User: The target is an HTH deoR-type domain-containing protein.

Target sequence: MVRNGSRAGNNDRRTAILSKLESSRTPISATKLGDWLGVTRQVIVKDVALLRAEGIPILSTNRGYILNRPIQLPRREFWVRHDYLATKTELEIIVEHGGRILDVKIDHPQYGEISADLNVVSPKSLKSFLESFERHQRLSRLTDGYHKHTVEADNEETLDAIEAALGEHGFLSEPK

Starting binder: NDLEERVRREIRQGIRLLLDLIREDGEDLSNYDIIIVVDRRTDPDGRVHVTITVLMRDKRDPDEDNFFIIRIHMVIPQ

Structure prediction before any mutation:
């Protein structure tokens, strides 16, 4: 289904969801949000996905949705280039040093910036990602293996260590 | 007009690219819920900013929140 943003009903509903999450300090389930707004749980799930796609930091927990309160942790973008076989090593370096990999981006010469969310934040999420990462590989192949990651960490020293380790492996590179 | 025709063409091509990127070899897209959202705005200089977002979820996945999200951000000059 293709949607143009800005329909008043959809915008009002997503605004109401965000307002409710902003006022809550505990998770709210999709079912409770649906009951409140007169829509199905499935509609709420799709609305939350759209809000997250717009950059709203909604966390999904086993008890529902909660807004991540924004003390913004340090982030850095790393431009990398490597072949298919090195993808696992690259991501392991970042995660093992305490980095959280939020996305992958390429700078496509025709279409501009293309980005995909990754949210690889732990050894467990890394393992899950590596079981089905063909899409990541297809994206980076469009630019000859050049891509960048936004990496979040608890402090700048962690980001420095990640950068050093990526450099030692020869992964750091800017696109041509 | 010429600008509107270019914007529509770029949007169609961008959607096609994103759908091609998310499809795995041999995979039937009917196994997935796919949502496509197009947002556009014109800045004061007359350039059109387009964001195309594709959200995809495997219908077979019990985690209702497990969306793969990919997007294009493009600027179409006047």
């Amino acid at each position: 289904m293709v949607r143009n943003g800005s329909r008043a009903g959809n915008n009002d509903r997503r605004t109401a969801i965000l307002s409710k999450l902003e006022s809550s300090r505990t998770p709210i389930s999709a079912t409770k949000l649906g009951d409140w707004l007169g829509v199905t749980r499935q509609v709420i799930v799709k609305d939350v996905a759209l809000l997250r796609a717009e950059g709203i930091p909604i966390l999904s927990t086993n008890r529902g949705y909660i807004l991540n309160r924004p003390i913004q942790l340090p982030r850095r973008e790393f431009w990398v280039r490597h072949d298919y076989l090195a993808t696992k090593t690259e991501l392991e370096i970042i995660v093992e040093h305490g980095g959280r990999i939020l996305d992958v981006k390429i700078d496509h010469p025709q279409y501009g910036e293309i980005s995909a969310d990754l949210n690889v934040v732990s050894p467990k999420s890394l393992k899950s990602f590596l079981e089905s990462f063909e899409r990541h590989q297809r994206l980076s192949r469009l630019t000859d293996g050049y891509h960048k990651h936004t990496v979040e960490a608890d402090n700048e020293e962690t980001l420095d260590a990640i950068e050093a380790a990526l450099g030692e492996h020869g992964f750091l590179s800017e696109p041509k | 007009n010429d600008l509107e025709e270019r914007v529509r063409r770029e949007i169609r091509q961008g959607i096609r690219l994103l759908l091609d990127l998310i499809r795995e070899d041999g995979e039937d897209l009917s196994n997935y819920d796919i949502i496509i959202v197009v947002d556009r705005r014109t800045d004061p200089d007359g350039r059109v900013h387009v964001t195309i977002t594709v959200l995809m979820r495997d219908k077979r996945d019990p985690d209702e929140d497990n969306f793969f999200i990919i997007r294009i951000h493009m600027v179409i000059p006047q």

Model: All structures and binding effects here are computed predictions, with no experimental measurements behind them.

User: Round 1 makes p.Val37Trp in the binder's first strand, where valine rests against target Leu50. What happens?

Model: The design ranks about the same, so the starting binder remains the reference, the best design so far. Tryptophan also meets Leu50, and its extra bulk apparently adds little.

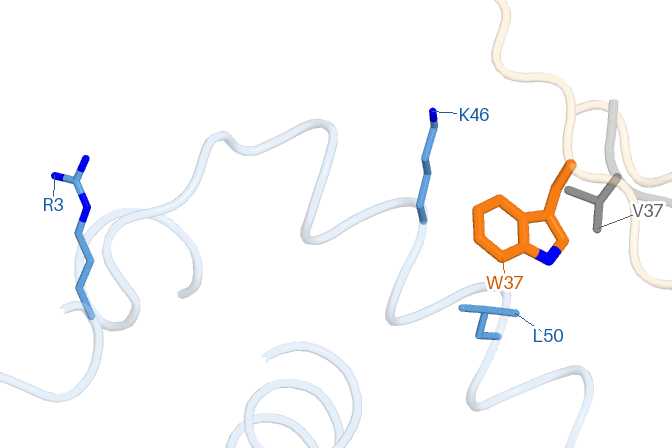
The p.Val37Trp site, with the old side chain gray, the new one orange, and target Arg3, Lys46 and Leu50 blue. Each close-up shows one of several predicted models, with close polar atoms joined by dashes; the text goes by what most predictions agree on, which may be fewer bonds.

User: Round 2 is p.Phe68Ala, removing a third-strand ring that contacts target Ala116 and Arg135.

Model: It ranks far worse and is dropped. No reliable binding arrangement is predicted, suggesting that the ring anchors this strand in a way a methyl group cannot.

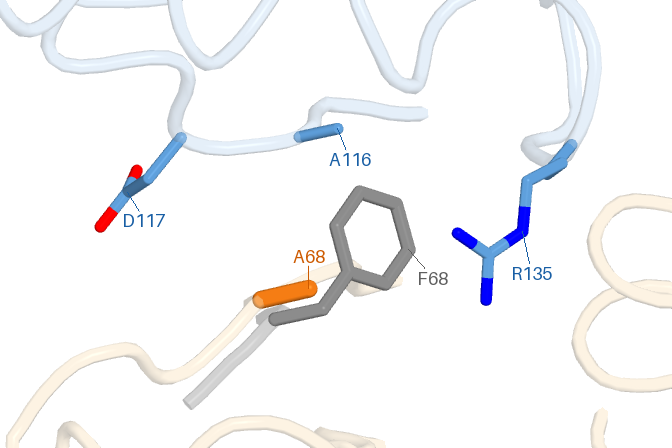
Binder p.Phe68Ala beside target Ala116, Asp117 and Arg135.

User: In round 3, p.Ile22Ala alters a first-helix residue whose backbone hydrogen-bonds to target Arg135.

Model: The change is computed to be favorable and enters the reference. The backbone bond survives, while binder Asp65 loses its packing against target Ser60. These contacts do not explain the gain.

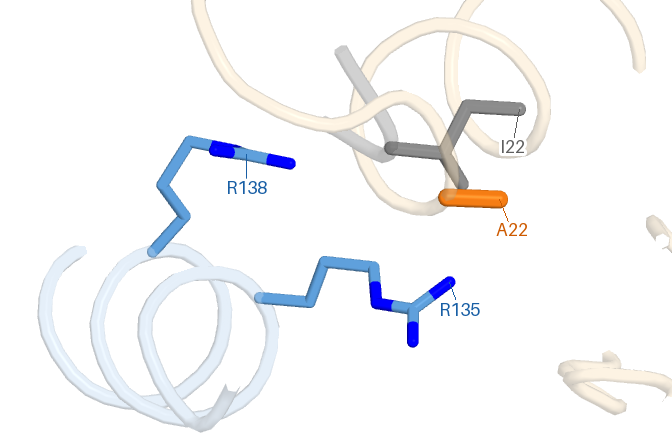
Binder p.Ile22Ala with target Arg135 and Arg138.

User: What about round 4, p.Glu64Asp? This loop glutamate forms a salt bridge with target Arg41.

Model: The ranking is essentially unchanged, and glutamate stays. Aspartate keeps the bridge, and binder Asp65 gains one with target Arg52. Either acid seems able to reach Arg41.

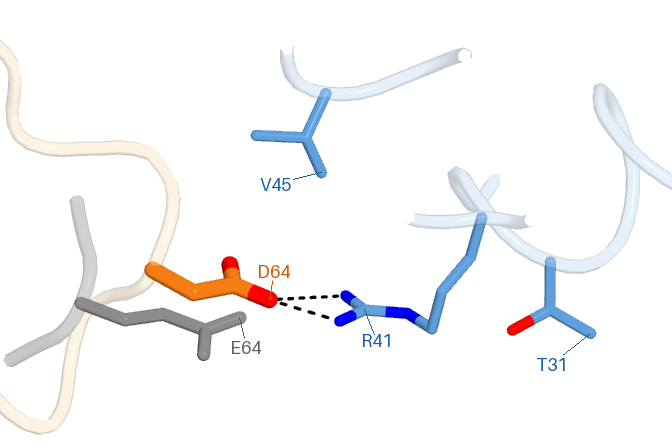
Target Thr31, Arg41 and Val45 around p.Glu64Asp.

User: Round 5 combines p.Gln13Glu, p.Leu17Phe and p.Arg23Lys. In the binder's helix, Gln13 grazes target Tyr111 and Leu17 lies against it; loop residue Arg23 bonds through its backbone to target Arg138.

Model: The combination ranks about level with the reference and is not kept. Glu13 brushes target Gln110 and Tyr111, Phe17 reaches Tyr111, Ile114 and Leu142, and Lys23 keeps the backbone bond. Binder Glu24 loses packing against target Arg135, so gains and losses may cancel.

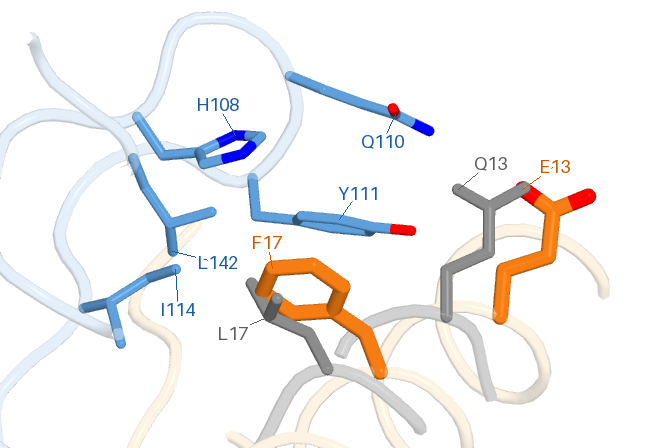
Binder p.Leu17Phe and p.Gln13Glu with target His108, Gln110, Tyr111, Ile114 and Leu142.

User: Round 6 brings p.Gln13Tyr, p.Leu18Met and p.Phe67Gln. The helix residues Gln13 and Leu18 skim target Tyr111 and Ile114 respectively, while the binder's loop Phe67 has no consistent contact in the reference.

Model: Together they are computed to be strongly unfavorable and are discarded. The prediction yields no dependable complex, and no single change can be blamed.

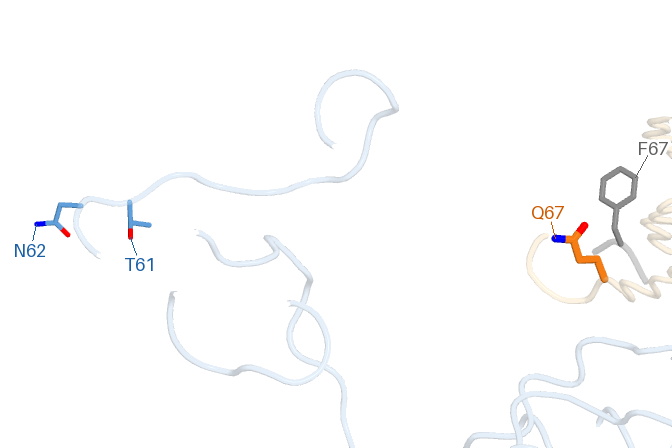
Binder p.Phe67Gln near target Thr61 and Asn62.

User: How does p.Leu18Tyr fare in round 7, replacing that helix leucine at the edge of target Ile114?

Model: It ranks worse, so leucine stays. Tyrosine hydrogen-bonds to target Arg138 and the backbone of Arg135, and the binder shifts. New salt bridges form, but binder residues 21 to 23 lose their backbone bonds to those arginines. Disturbing the helix end probably costs more than the new contacts repay.

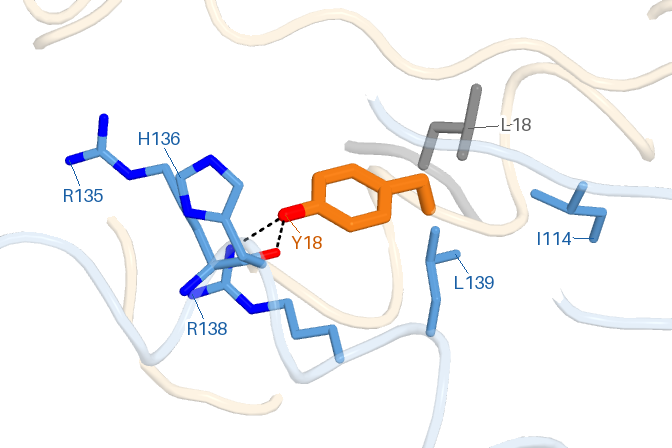
Target Ile114, Arg135, His136, Arg138 and Leu139 around p.Leu18Tyr.

User: Round 8 pairs p.Leu17Ile, at the helix contact with target Tyr111, and p.Phe67Leu, at the loop position lacking a stable partner.

Model: The pair is computed to be unfavorable and is set aside. Ile17 still meets Tyr111, Leu67 finds no lasting partner, and binder Glu24 loses packing against target Arg135. Isoleucine's branching may suit the helix less well, though neither change is tested alone.

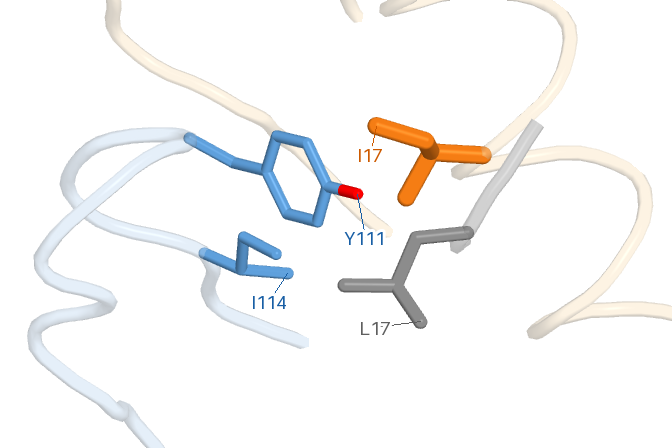
Binder p.Leu17Ile beside target Tyr111 and Ile114.

User: Round 9 makes p.Leu17Phe, p.Glu24His and p.Ile72Met. Leu17 touches target Tyr111, the loop's Glu24 lies along target Arg135 in a salt bridge, and third-strand Ile72 contacts target Tyr111 and Ile114.

Model: This design ranks better and becomes the reference. Phe17 nestles among target His108, Tyr111, Ile114 and Leu142, while Met72 keeps isoleucine's partners. His24 still touches Arg135 but trades the bridge for a hydrogen bond to target Glu134. Fuller hydrophobic packing and less negative charge near Glu134 may both help. Credit belongs to the set, since Phe17 also appears in round 5 without a net gain.

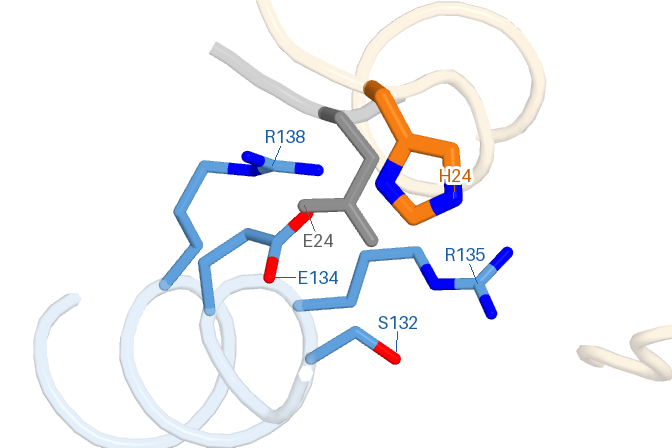
Binder p.Glu24His with target Ser132, Glu134, Arg135 and Arg138.

User: In round 10 come p.Glu64Met and p.Ile70Tyr. The loop glutamate pairs with target Arg41 and touches Val45; the third-strand isoleucine sits against target Ile114 and Ala116.

Model: The result ranks worse, and the reference stands. Uncharged Met64 loses the salt bridge. Tyr70 exchanges target Ile114 for Arg135, and binder Phe68 loses contact with target Ala116. Either the missing charge or crowding along the strand could be responsible.

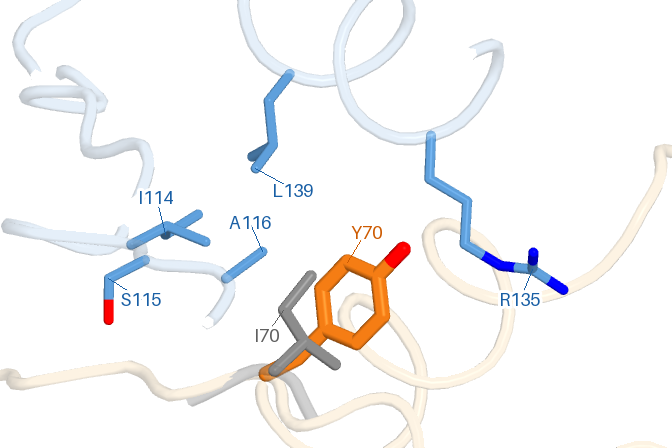
Target Ile114, Ser115, Ala116, Arg135 and Leu139 around p.Ile70Tyr.

User: Round 11 tries p.Gly14Met, p.Asp65Glu and p.Ile69Leu. Helix Gly14 scarcely reaches target Tyr111, and loop Asp65 hydrogen-bonds to target Ser60 and Tyr65. Third-strand Ile69 contacts target Ala53 and Asp117, pairing backbones with the latter.

Model: These changes are computed to be unfavorable, and none is retained. Met14 leans on Tyr111, Glu65 adds a salt bridge to target Arg52, and Leu69 keeps the same partners. However, binder Leu55 loses target Ala53, and binder Arg71 loses its bridge to Asp117. Those indirect losses may outweigh the additions.

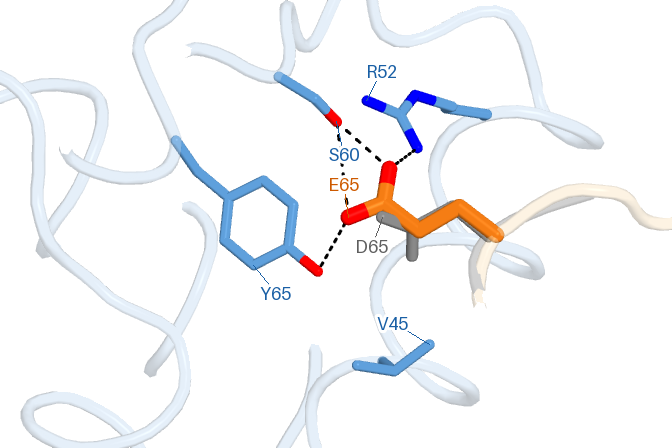
Binder p.Asp65Glu with target Val45, Arg52, Ser60 and Tyr65.

User: And round 12, p.Ile69Lys with p.Arg71Ser? Ile69 touches target Ala53 and Asp117. Its strand neighbor Arg71 bonds to the Ala53 backbone, bridges to Asp117 and pairs backbones with target Ser115.

Model: The computed effect is roughly neutral, leaving the reference as it is. Both backbone pairings persist. Serine loses arginine's side-chain interactions, but Lys69 takes over the bond to Ala53 and keeps a positive charge near Asp117, which plausibly compensates.

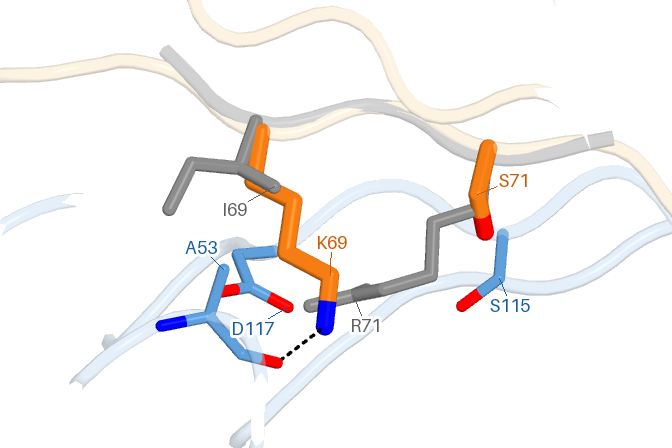
Binder p.Ile69Lys and p.Arg71Ser beside target Ala53, Ser115 and Asp117.

User: Round 13 reverses two charges, with p.Glu10Arg in the helix and p.Asp39Lys in the first strand. Neither acid contacts the target consistently.

Model: The pair ranks better, and both join the reference. Arg10 hydrogen-bonds to the backbone of target Gln110, and Lys39 forms a salt bridge with target Glu54, although binder His24 loses packing against target Arg135. The new polar contacts likely help, but their shares cannot be separated.

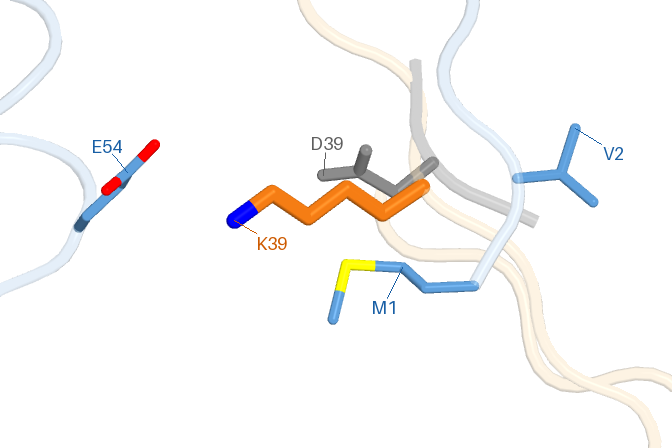
Binder p.Asp39Lys near target Met1, Val2 and Glu54.

User: Round 14 tests p.Arg23Lys alone, where the loop backbone bonds to target Arg138.

Model: It ranks about the same, so arginine remains. The bond persists, as expected for a backbone interaction, and binder His24 regains contact with target Arg135 without evident benefit.

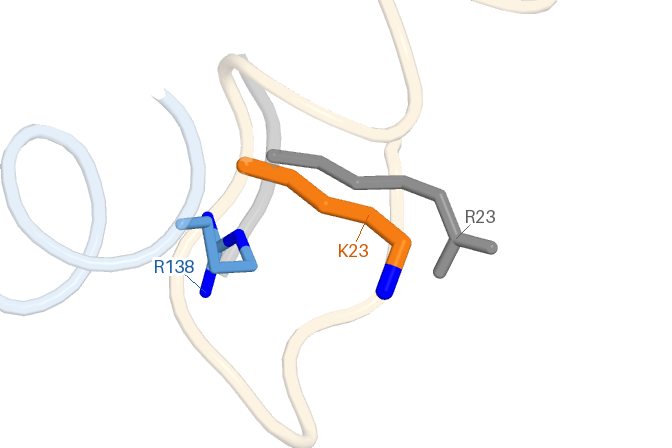
Binder p.Arg23Lys and target Arg138.

User: What does p.Arg71Leu do in round 15? This strand arginine bonds to the backbones of target Ala53 and Ser115 and bridges to Asp117.

Model: Leucine is computed to be unfavorable and is not adopted. It keeps the backbone pairing and rests against Ser115, but the Ala53 bond and the salt bridge disappear. Unlike in round 12, no lysine at binder position 69 stands in, which may explain the difference.

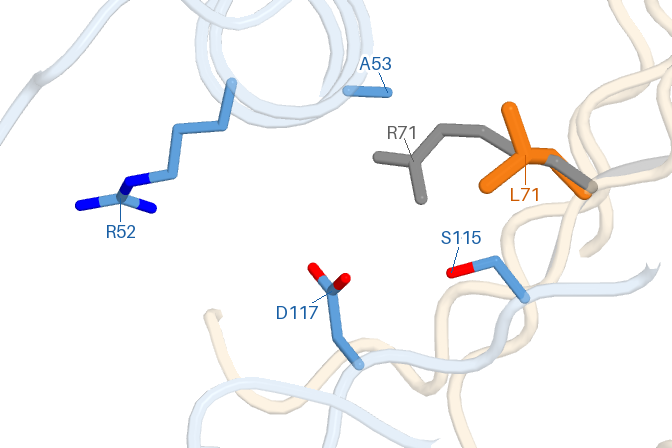
Target Arg52, Ala53, Ser115 and Asp117 around p.Arg71Leu.

User: Round 16 joins p.Leu21Ala and p.Met74Ile. The helix leucine contacts target Leu142 and bonds through its backbone to Arg138; the third-strand methionine lies against target Tyr111.

Model: This version ranks worse and is dropped. Ala21 retains the bond but loses Leu142, Ile74 only grazes Tyr111, and binder Phe17 loses target His108. Both replacements are shorter and probably leave the hydrophobic patch underfilled.

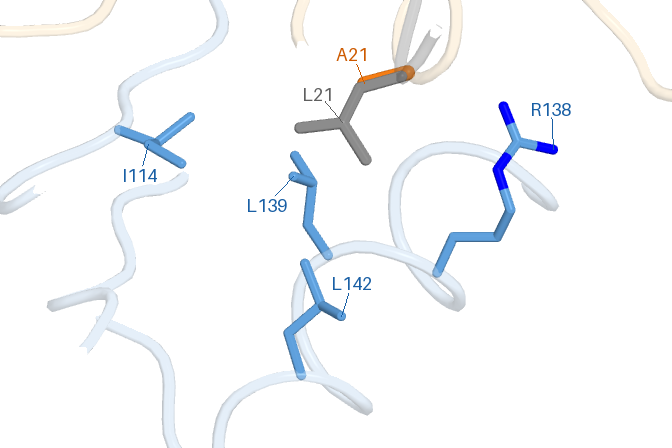
Binder p.Leu21Ala with target Ile114, Arg138, Leu139 and Leu142.

User: Round 17 makes p.Leu21Arg, p.Ile36Ser and p.Leu55Tyr. Leu21 meets target Arg138 and Leu142, first-strand Ile36 has no regular partner, and second-strand Leu55 covers target Ala49, Leu50 and Ala53.

Model: The set ranks far worse and is rejected. Arg21 loses leucine's contacts and puts positive charge beside Arg138. Tyr55 bonds to target Glu54 but leaves Ala49, Ser36 remains unengaged, and binder Glu64 loses target Arg41 and Val45. Repulsion is a plausible contributor, though the other changes could also disturb the fit or fold.

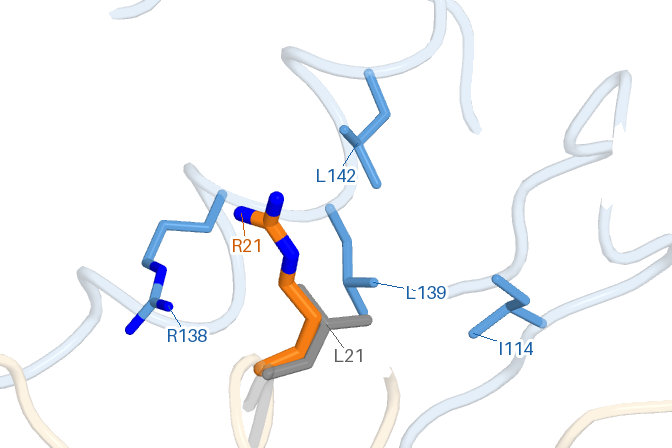
Target Ile114, Arg138, Leu139 and Leu142 around p.Leu21Arg.

User: Which design is best overall?

Model: The reference from round 13 ranks far better than the start. It carries p.Glu10Arg, p.Leu17Phe, p.Ile22Ala, p.Glu24His, p.Asp39Lys and p.Ile72Met.

Final binder: NDLEERVRRRIRQGIRFLLDLARHDGEDLSNYDIIIVVKRRTDPDGRVHVTITVLMRDKRDPDEDNFFIIRMHMVIPQ

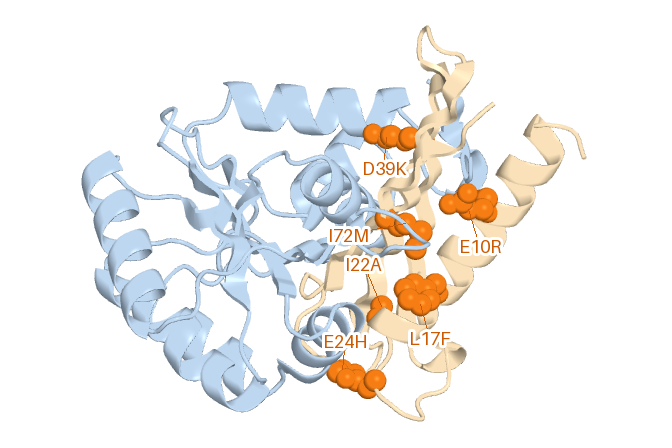
The whole final complex, with the target pale blue, the binder pale orange, and side chains differing from the start as orange spheres.

User: What does this target want from a binder?

Model: The predictions favor a strand whose backbone at positions 69, 71 and 73 pairs with target Asp117, Ser115 and Glu113. Beside it, they favor hydrophobic side chains: binder Phe68 against target Ala116 and Arg135, and binder Phe17, Leu21, Ile70, Met72 and Met74 across the target patch around Tyr111, Ile114 and Leu142. Binder Ile35 and Leu55 cover the target helix around Leu50.

The preferred polar arrangement keeps the backbone of binder residues 21 to 23 bonded to target Arg135 and Arg138, with a small alanine at 22. It includes acids at binder positions 64 and 65, facing target Arg41 and Arg52, and a positive side chain near target Asp117. Binder Arg10, His24 and Lys39 add polar contacts, though each is supported only in combination.

The predictions argue against stripping the ring from binder position 68, placing tyrosine at 18, or removing the charge at 71 without a substitute. Less certainly, because other changes accompany them, they also disfavor tyrosine at 70 and a small or positively charged residue at 21.